Interviewer: What surface of the target does the binder cover?

Designer: A largely helical face of a helix-turn-helix type 11 domain-containing protein from Clostridia, possibly one domain of a larger protein. The binder, a nanobody, lies across a hydrophobic patch with charged and polar edges. Every structure and every verdict on binding here comes from computation, not measurement.

Interviewer: The target sequence is MNDELVKYKLTGTLKTTIAGKLIYGLLCELADSDGKIQVPIKKISYTLNIGENTVRRNSHRLEEKGYIDIRKIYHDDGGRAPNIYIIK

The starting nanobody, numbered sequentially along its chain, is QVQLVESGGGLVQAGGSLRLSCAASGSRESIFISGWYRQAPGKQRELVAAIFRSGFEIYADSVKGRFTLSRDNAKNTVYLQMNSLKPEDTAVYYCNVFGGSNYWGQGTQVTVSS

The two are predicted to dock like this:
Amino acid sequence: MNDELVKYKLTGTLKTTIAGKLIYGLLCELADSDGKIQVPIKKISYTLNIGENTVRRNSHRLEEKGYIDIRKIYHDDGGRAPNIYIIK
Amino acid sequence: QVQLVESGGGLVQAGGSLRLSCAASGSRESIFISGWYRQAPGKQRELVAAIFRSGFEIYADSVKGRFTLSRDNAKNTVYLQMNSLKPEDTAVYYCNVFGGSNYWGQGTQVTVSS
């Protein structure tokens, strides 16, 4: 079975908020062949026309439910870089 | 650059139907999301329906079963079929497309009279 296909088949059956579905759908569209995508919260917010706090809350919810992993990334100087999202 | 041309809005009685169209033109960009938002006076803009490049569709709960999103990729056009319209559907409807940049139509008024 193609692992990439299995991951994306589940997008239509997600049990979550409309914002969560939007976020998951976007992450799946942008993810590479390993299911990973690095993207700023601001870009998710602007792309989906939802508030940054809405992005944070619903991304966290997706992670809690096991749909994604979120990796917080930092530059060498300690400043924040965009999160890496991993589709499960 | 993408330009969006919306059409199909207007005045309709409750229970009636309208079909909105949004044609995208300009450079051929990779479009990830197409959809419709609406905003009634004094209210926040809300998502009505969206379709991802993969075919995944999302609808607001208030319109499920009444509205149907479809697309014609050959014409770069997305449609919103609105059935069983209610006065609370009255709003300005905006086409929205994302493909590297975020593009918005000018908005089309939909008015549903009781």
């Amino acid at each position: 079975m193609n692992d990439e296909l299995v991951k994306y088949k589940l997008t239509g059956t997600l049990k979550t908020t409309i914002a969560g579905k939007l976020i998951y759908g976007l992450l799946c569209e942008l993810a590479d062949s390993d299911g990973k995508i690095q993207v700023p919260i601001k870009k998710i917010s602007y792309t989906l026309n939802i508030g940054e706090n809405t992005v944070r809350r619903n991304s966290h919810r997706l992670e809690e439910k096991g749909y994604i992993d979120i990796r917080k990334i930092y530059h060498d100087d300690g400043g924040r870089a965009p999160n890496i999202y991993i589709i499960k | 650059q993408v330009q969006l041309v919306e059409s199909g809005g207007g005045l309709v009685q409750a229970g009636g139907s309208l079909r909105l169209s949004c044609a995208a033109s300009g450079s051929r960009e990779s479009i990830f999301i197409s959809g419709w938002y609406r905003q009634a006076p004094g209210k926040q803009r809300e998502l009505v329906a969206a379709i991802f490049r993969s075919g995944f569709e999302i609808y607001a709960d208030s319109v499920k079963g009444r509205f149907t999103l479809s697309r014609d990729n050959a014409k770069n056009t997305v449609y919103l079929q609105m059935n069983s319209l209610k006065p609370e559907d009255t709003a300005v409807y905006y086409c929205n497309v994302f493909g590297g940049s975020n593009y918005w139509g000018q908005g089309t008024q939909v008015t549903v009279s009781s």

How do they meet?

Designer: The binder's framework Leu47 and CDR2 residues Phe52, Phe56 and Ile58 cover the target's Ile18, Lys21, Leu22, Gly25 and Leu26. CDR3 residues Phe98 and Asn102 meet the target's Tyr46, while framework Tyr37 hydrogen-bonds to its Asn49.

Interviewer: What happens with glycine 100 to histidine in CDR3?

Designer: It is a predicted loss. Neither residue keeps steady contact with the target, so the effect is probably indirect. Some contacts form elsewhere, but the binder's Tyr37 and Asn96 lose their hydrogen bonds to the target's Asn49. The starting design remains the running best.

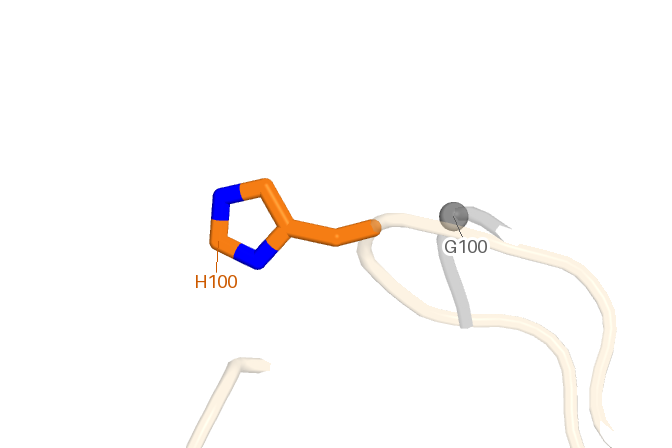
Glycine 100 to histidine, with the old residue gray and the new one orange; target residues, blue in these close-ups, are too distant to appear. In every panel, a dashed line is a polar contact in that particular model; the text goes by what most predictions agree on, which may be fewer bonds.

Interviewer: And isoleucine 58 to methionine, in CDR2?

Designer: That brings a large predicted loss. Ile58 rests against the target's Ile18, Lys21 and Leu22, whereas the mutant cannot be placed reliably. Methionine is also hydrophobic, but its longer, flexible chain may fit this spot poorly.

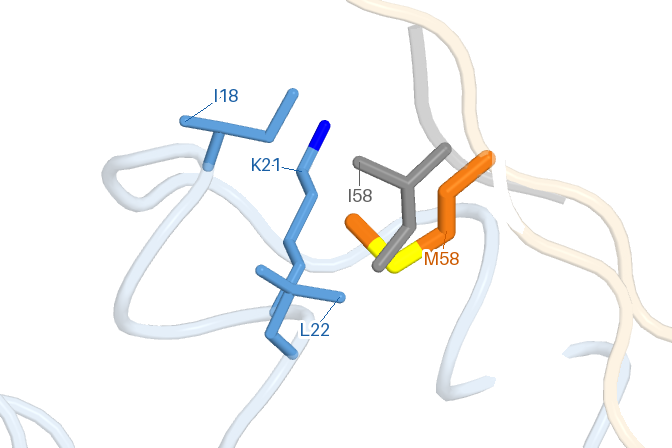
Isoleucine 58 to methionine, beside target Ile18, Lys21 and Leu22.

Interviewer: What about its neighbour, tyrosine 59 to tryptophan?

Designer: The prediction is a loss. Either ring only grazes the target's Ile18, yet other contacts disappear, including binder Ile58 against that same residue. The bigger ring may shift the surrounding packing.

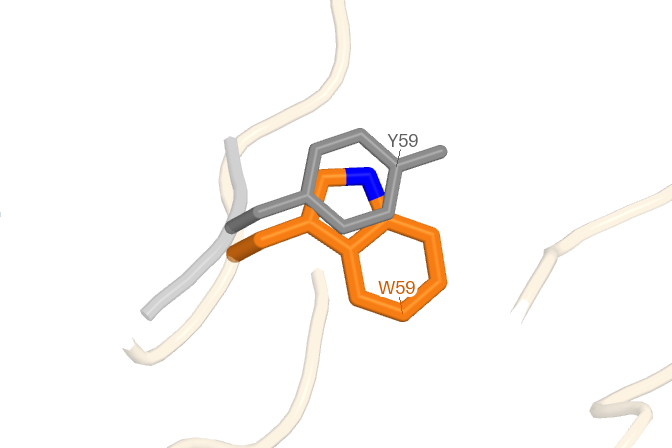
Tyrosine 59 to tryptophan, with no target residue near enough to draw.

Interviewer: How does serine 54 to glycine fare, also in CDR2?

Designer: Predicted binding is essentially unchanged. Ser54 hydrogen-bonds to the target's Glu29, while glycine merely brushes it, and binder Phe56 picks up the target's Tyr8. Those hydrogen bonds may be worth little, or the new packing may compensate. Serine stays.

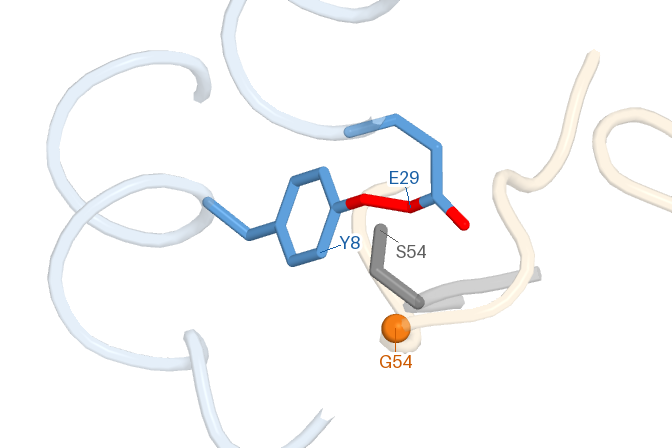
Serine 54 to glycine, near target Tyr8 and Glu29.

Interviewer: Take arginine 53 to asparagine together with glycine 100 to serine.

Designer: The pair gives a predicted loss. Beforehand, Arg53 lightly touches the target's Glu29 and Gly100 has no lasting contact; afterwards, the binder's position is uncertain. Removing a positive charge near a glutamate could hurt, as could stiffening CDR3, but the effects cannot be separated.

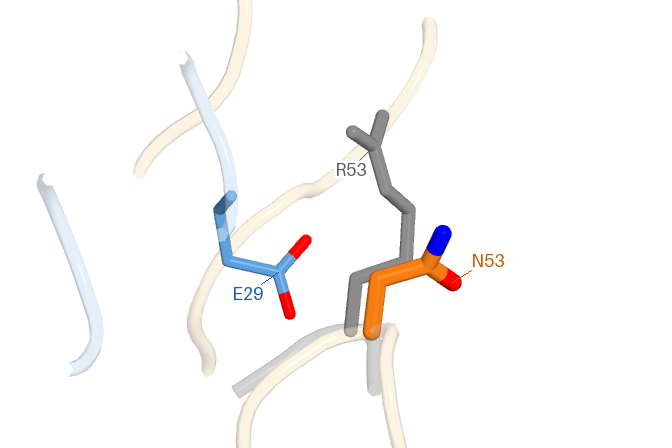
Arginine 53 to asparagine, near target Glu29.

Interviewer: What does asparagine 102 to isoleucine do in CDR3?

Designer: It causes a large predicted loss. Asn102 lies against the target's Tyr46 and hydrogen-bonds to its backbone, and the mutant has no dependable binding arrangement. Isoleucine's side chain cannot hydrogen-bond, which suggests this site needs a polar group.

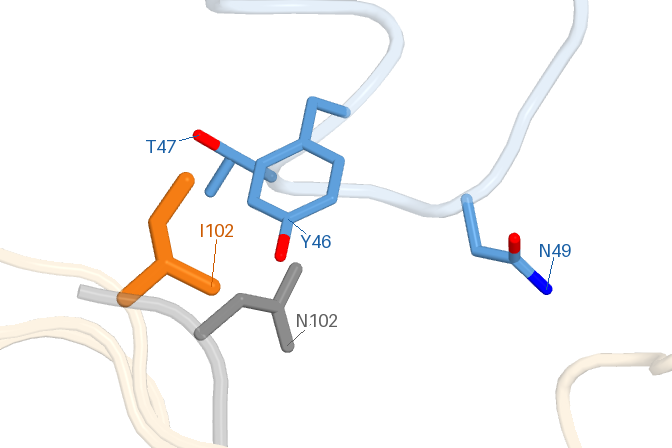
Asparagine 102 to isoleucine, beside target Tyr46, Thr47 and Asn49.

Interviewer: And phenylalanine 52 to asparagine, in CDR2?

Designer: Here the predicted loss is large too. Phe52 spans the target's Leu22, Gly25, Leu26 and Glu29, and with asparagine no convincing complex emerges. A small polar amide probably cannot cover those leucines as a broad ring does.

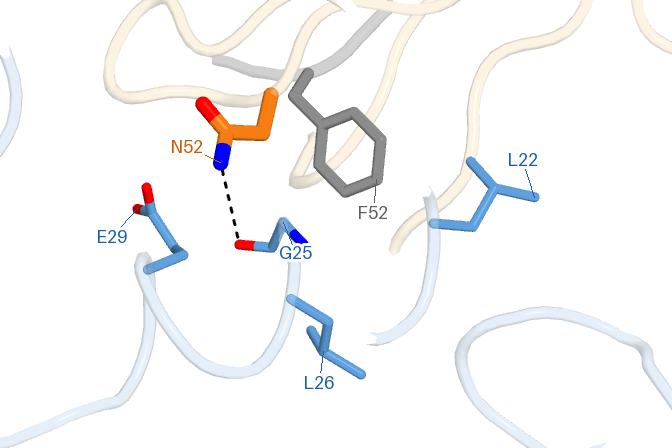
Phenylalanine 52 to asparagine, facing target Leu22, Gly25, Leu26 and Glu29.

Interviewer: What about serine 54 to glutamate with tyrosine 59 to phenylalanine?

Designer: Together they produce a predicted loss. The mutant's placement is unreliable, so I cannot say what becomes of their contacts with the target's Glu29 and Ile18. Since glycine is tolerated at 54, repulsion from Glu29 seems likelier than simply missing serine, though the mutation at 59 may contribute.

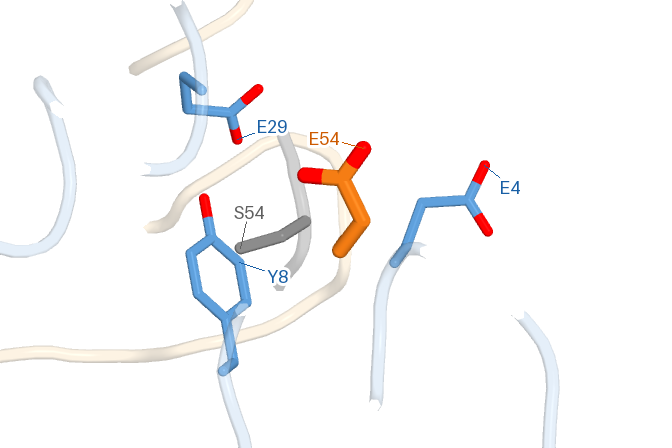
Serine 54 to glutamate, near target Glu4, Tyr8 and Glu29.

Interviewer: How about asparagine 102 to histidine?

Designer: This is a predicted gain, and the mutant becomes the running best. His102 keeps a hydrogen bond to the backbone of the target's Tyr46, adds one to that of Thr47, and sits against Tyr46 and Asn49. Unlike isoleucine, histidine offers both a flat ring and hydrogen-bonding nitrogens, which plausibly explains the difference. Elsewhere, binder Asp61 forms a salt bridge with target Lys21, while Tyr37 and Trp104 give up some contacts around target Asn49.

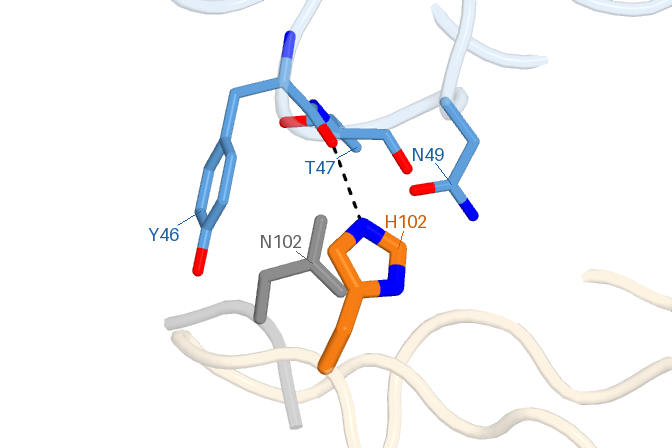
Asparagine 102 to histidine, beside target Tyr46, Thr47 and Asn49.

Interviewer: On that background, what of glutamate 57 to leucine with isoleucine 58 to valine?

Designer: Another predicted gain, so both carry into the running best. Glu57 has no stable contact, and leucine just reaches the target's Lys9. Val58 retains isoleucine's contacts with target Ile18, Lys21 and Leu22, although the Asp61 salt bridge goes. Given the methionine result, a compact branched side chain seems to suit 58, but neither mutation can be credited alone.

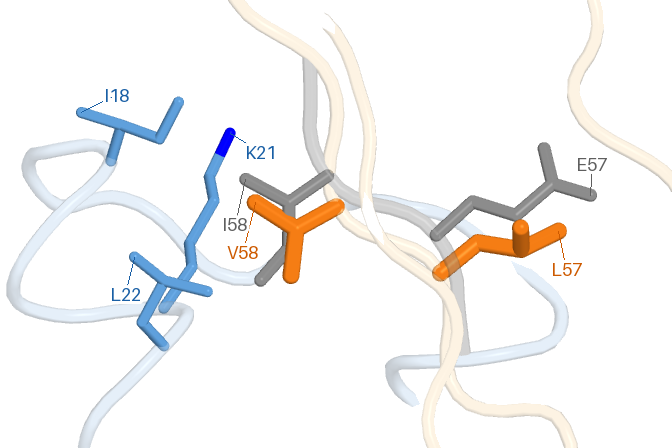
Isoleucine 58 to valine and glutamate 57 to leucine, with target Ile18, Lys21 and Leu22.

Interviewer: What follows from phenylalanine 98 to tyrosine, in CDR3?

Designer: The prediction comes out about level. Both rings lie against the target's Tyr46 and Thr47, so the hydroxyl appears to be tolerated without helping. Phe98 stays.

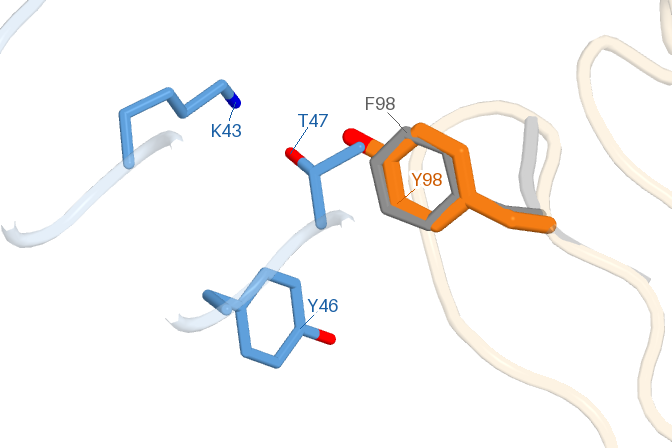
Phenylalanine 98 to tyrosine, near target Lys43, Tyr46 and Thr47.

Interviewer: And phenylalanine 32 to isoleucine, in CDR1?

Designer: It yields a predicted gain and joins the running best. Phe32 by now contacts the target's Leu26, Glu29 and Leu30, while isoleucine keeps only Glu29, and binder Phe56 settles against target Gly12. The contacts do not readily explain this; perhaps a smaller residue lets CDR2 seat better.

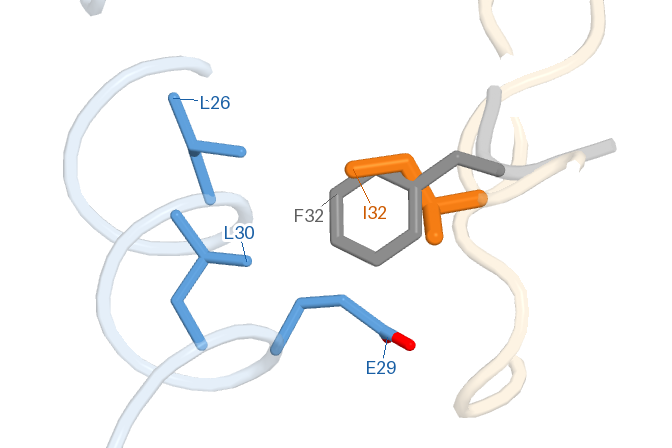
Phenylalanine 32 to isoleucine, near target Leu26, Glu29 and Leu30.

Interviewer: What about phenylalanine 52 to isoleucine?

Designer: A loss is predicted. Phenylalanine covers the target's Leu22, Gly25 and Leu26, but isoleucine meets Gly25 and Glu29 and misses the leucines. Taken with the asparagine mutant, this suggests that hydrophobicity helps but the ring's reach matters too.

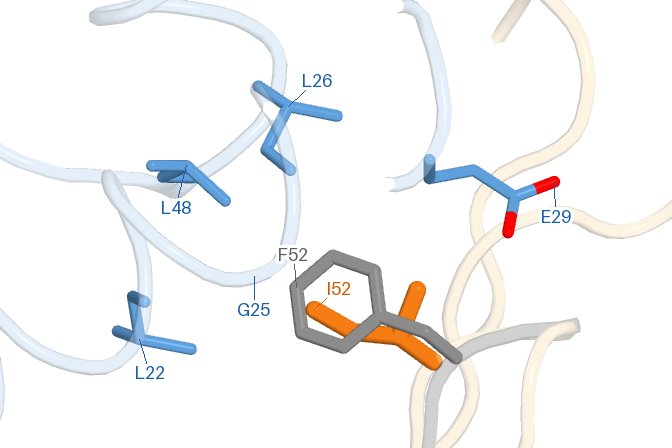
Phenylalanine 52 to isoleucine, with target Leu22, Gly25, Leu26, Glu29 and Leu48.

Interviewer: Consider phenylalanine 98 to tryptophan with serine 101 to phenylalanine.

Designer: That combination is a predicted loss. Trp98 keeps the target's Thr47 but lets go of Tyr46, and Phe101 lacks even serine's faint contact with Tyr46. Binder Phe56 also leaves target Gly12. The added bulk may disturb CDR3, though either mutation could be responsible.

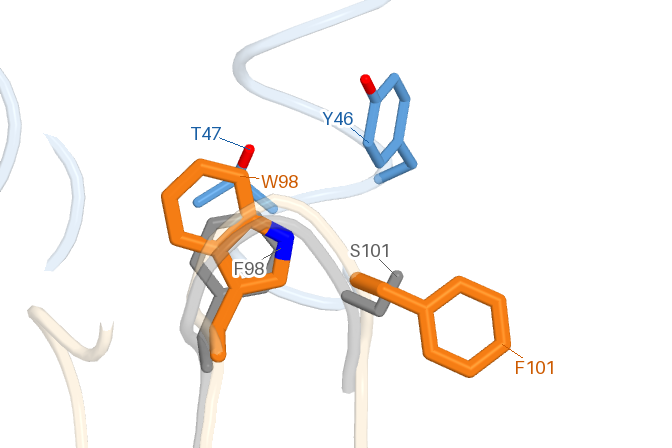
Phenylalanine 98 to tryptophan and serine 101 to phenylalanine, near target Tyr46 and Thr47.

Interviewer: And phenylalanine 98 to glutamine?

Designer: The result is a large predicted loss. Packing against the target's Tyr46 and Thr47 dwindles to glancing contact with Thr47 and Leu48. Other contacts fail too, including binder Tyr37's hydrogen bond to target Asn49. The ring probably helps brace the wider interface.

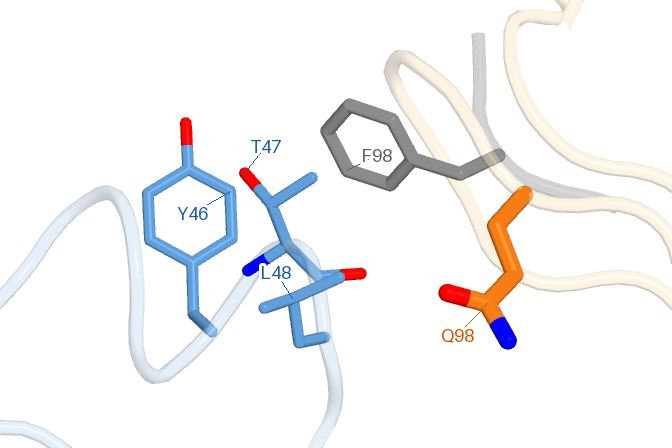
Phenylalanine 98 to glutamine, near target Tyr46, Thr47 and Leu48.

Interviewer: What does phenylalanine 98 to tyrosine do now that Ile32 is present?

Designer: Again there is no clear predicted change. Tyrosine preserves the packing on the target's Tyr46 and Thr47 and adds a hydrogen bond to Thr47, which binder His102 now also leans on. That bond may merely replace one to water. Phe98 is retained.

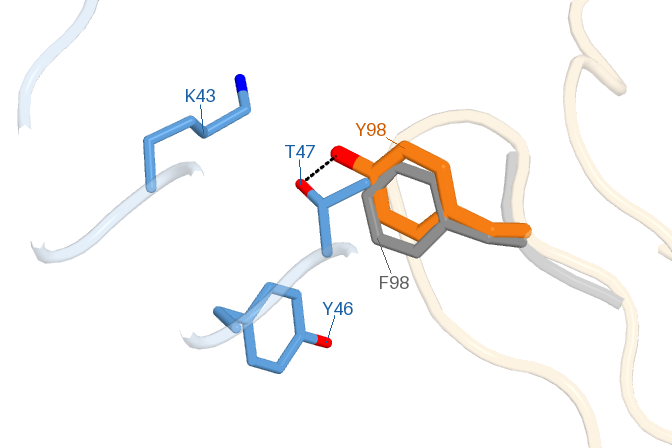
Phenylalanine 98 to tyrosine in the Ile32 background, near target Lys43, Tyr46 and Thr47.

Interviewer: Which design is best overall?

Designer: The one combining Ile32, Leu57, Val58 and His102. It shows a large predicted gain over the start, with a confidently modelled interface.

Its sequence is QVQLVESGGGLVQAGGSLRLSCAASGSRESIIISGWYRQAPGKQRELVAAIFRSGFLVYADSVKGRFTLSRDNAKNTVYLQMNSLKPEDTAVYYCNVFGGSHYWGQGTQVTVSS

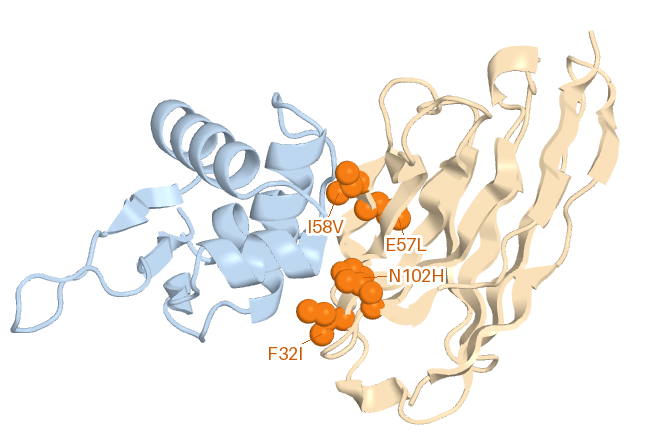
The final complex, with the target pale blue, the binder pale orange and the mutated side chains as orange spheres.

Interviewer: So what does this target want from a binder?

Designer: The predictions favor hydrophobic cover for the target's Ile18, Leu22 and Leu26, supplied by binder Leu47, a compact branched residue at 58 and phenylalanine at 52, with Phe56 alongside. Around the target's Tyr46, Thr47 and Asn49, they favor phenylalanine or tyrosine at binder position 98 and histidine at 102, supported by Tyr37. At the target's Glu29, they prefer isoleucine to phenylalanine at binder position 32, and Arg53 forms a salt bridge there in the final model.

They argue against giving up the ring at 52 or 98, and against methionine at 58, isoleucine at 102, tryptophan at 59 and histidine at 100. Less certainly, they discourage an acid at 54 and extra bulk at 98 and 101.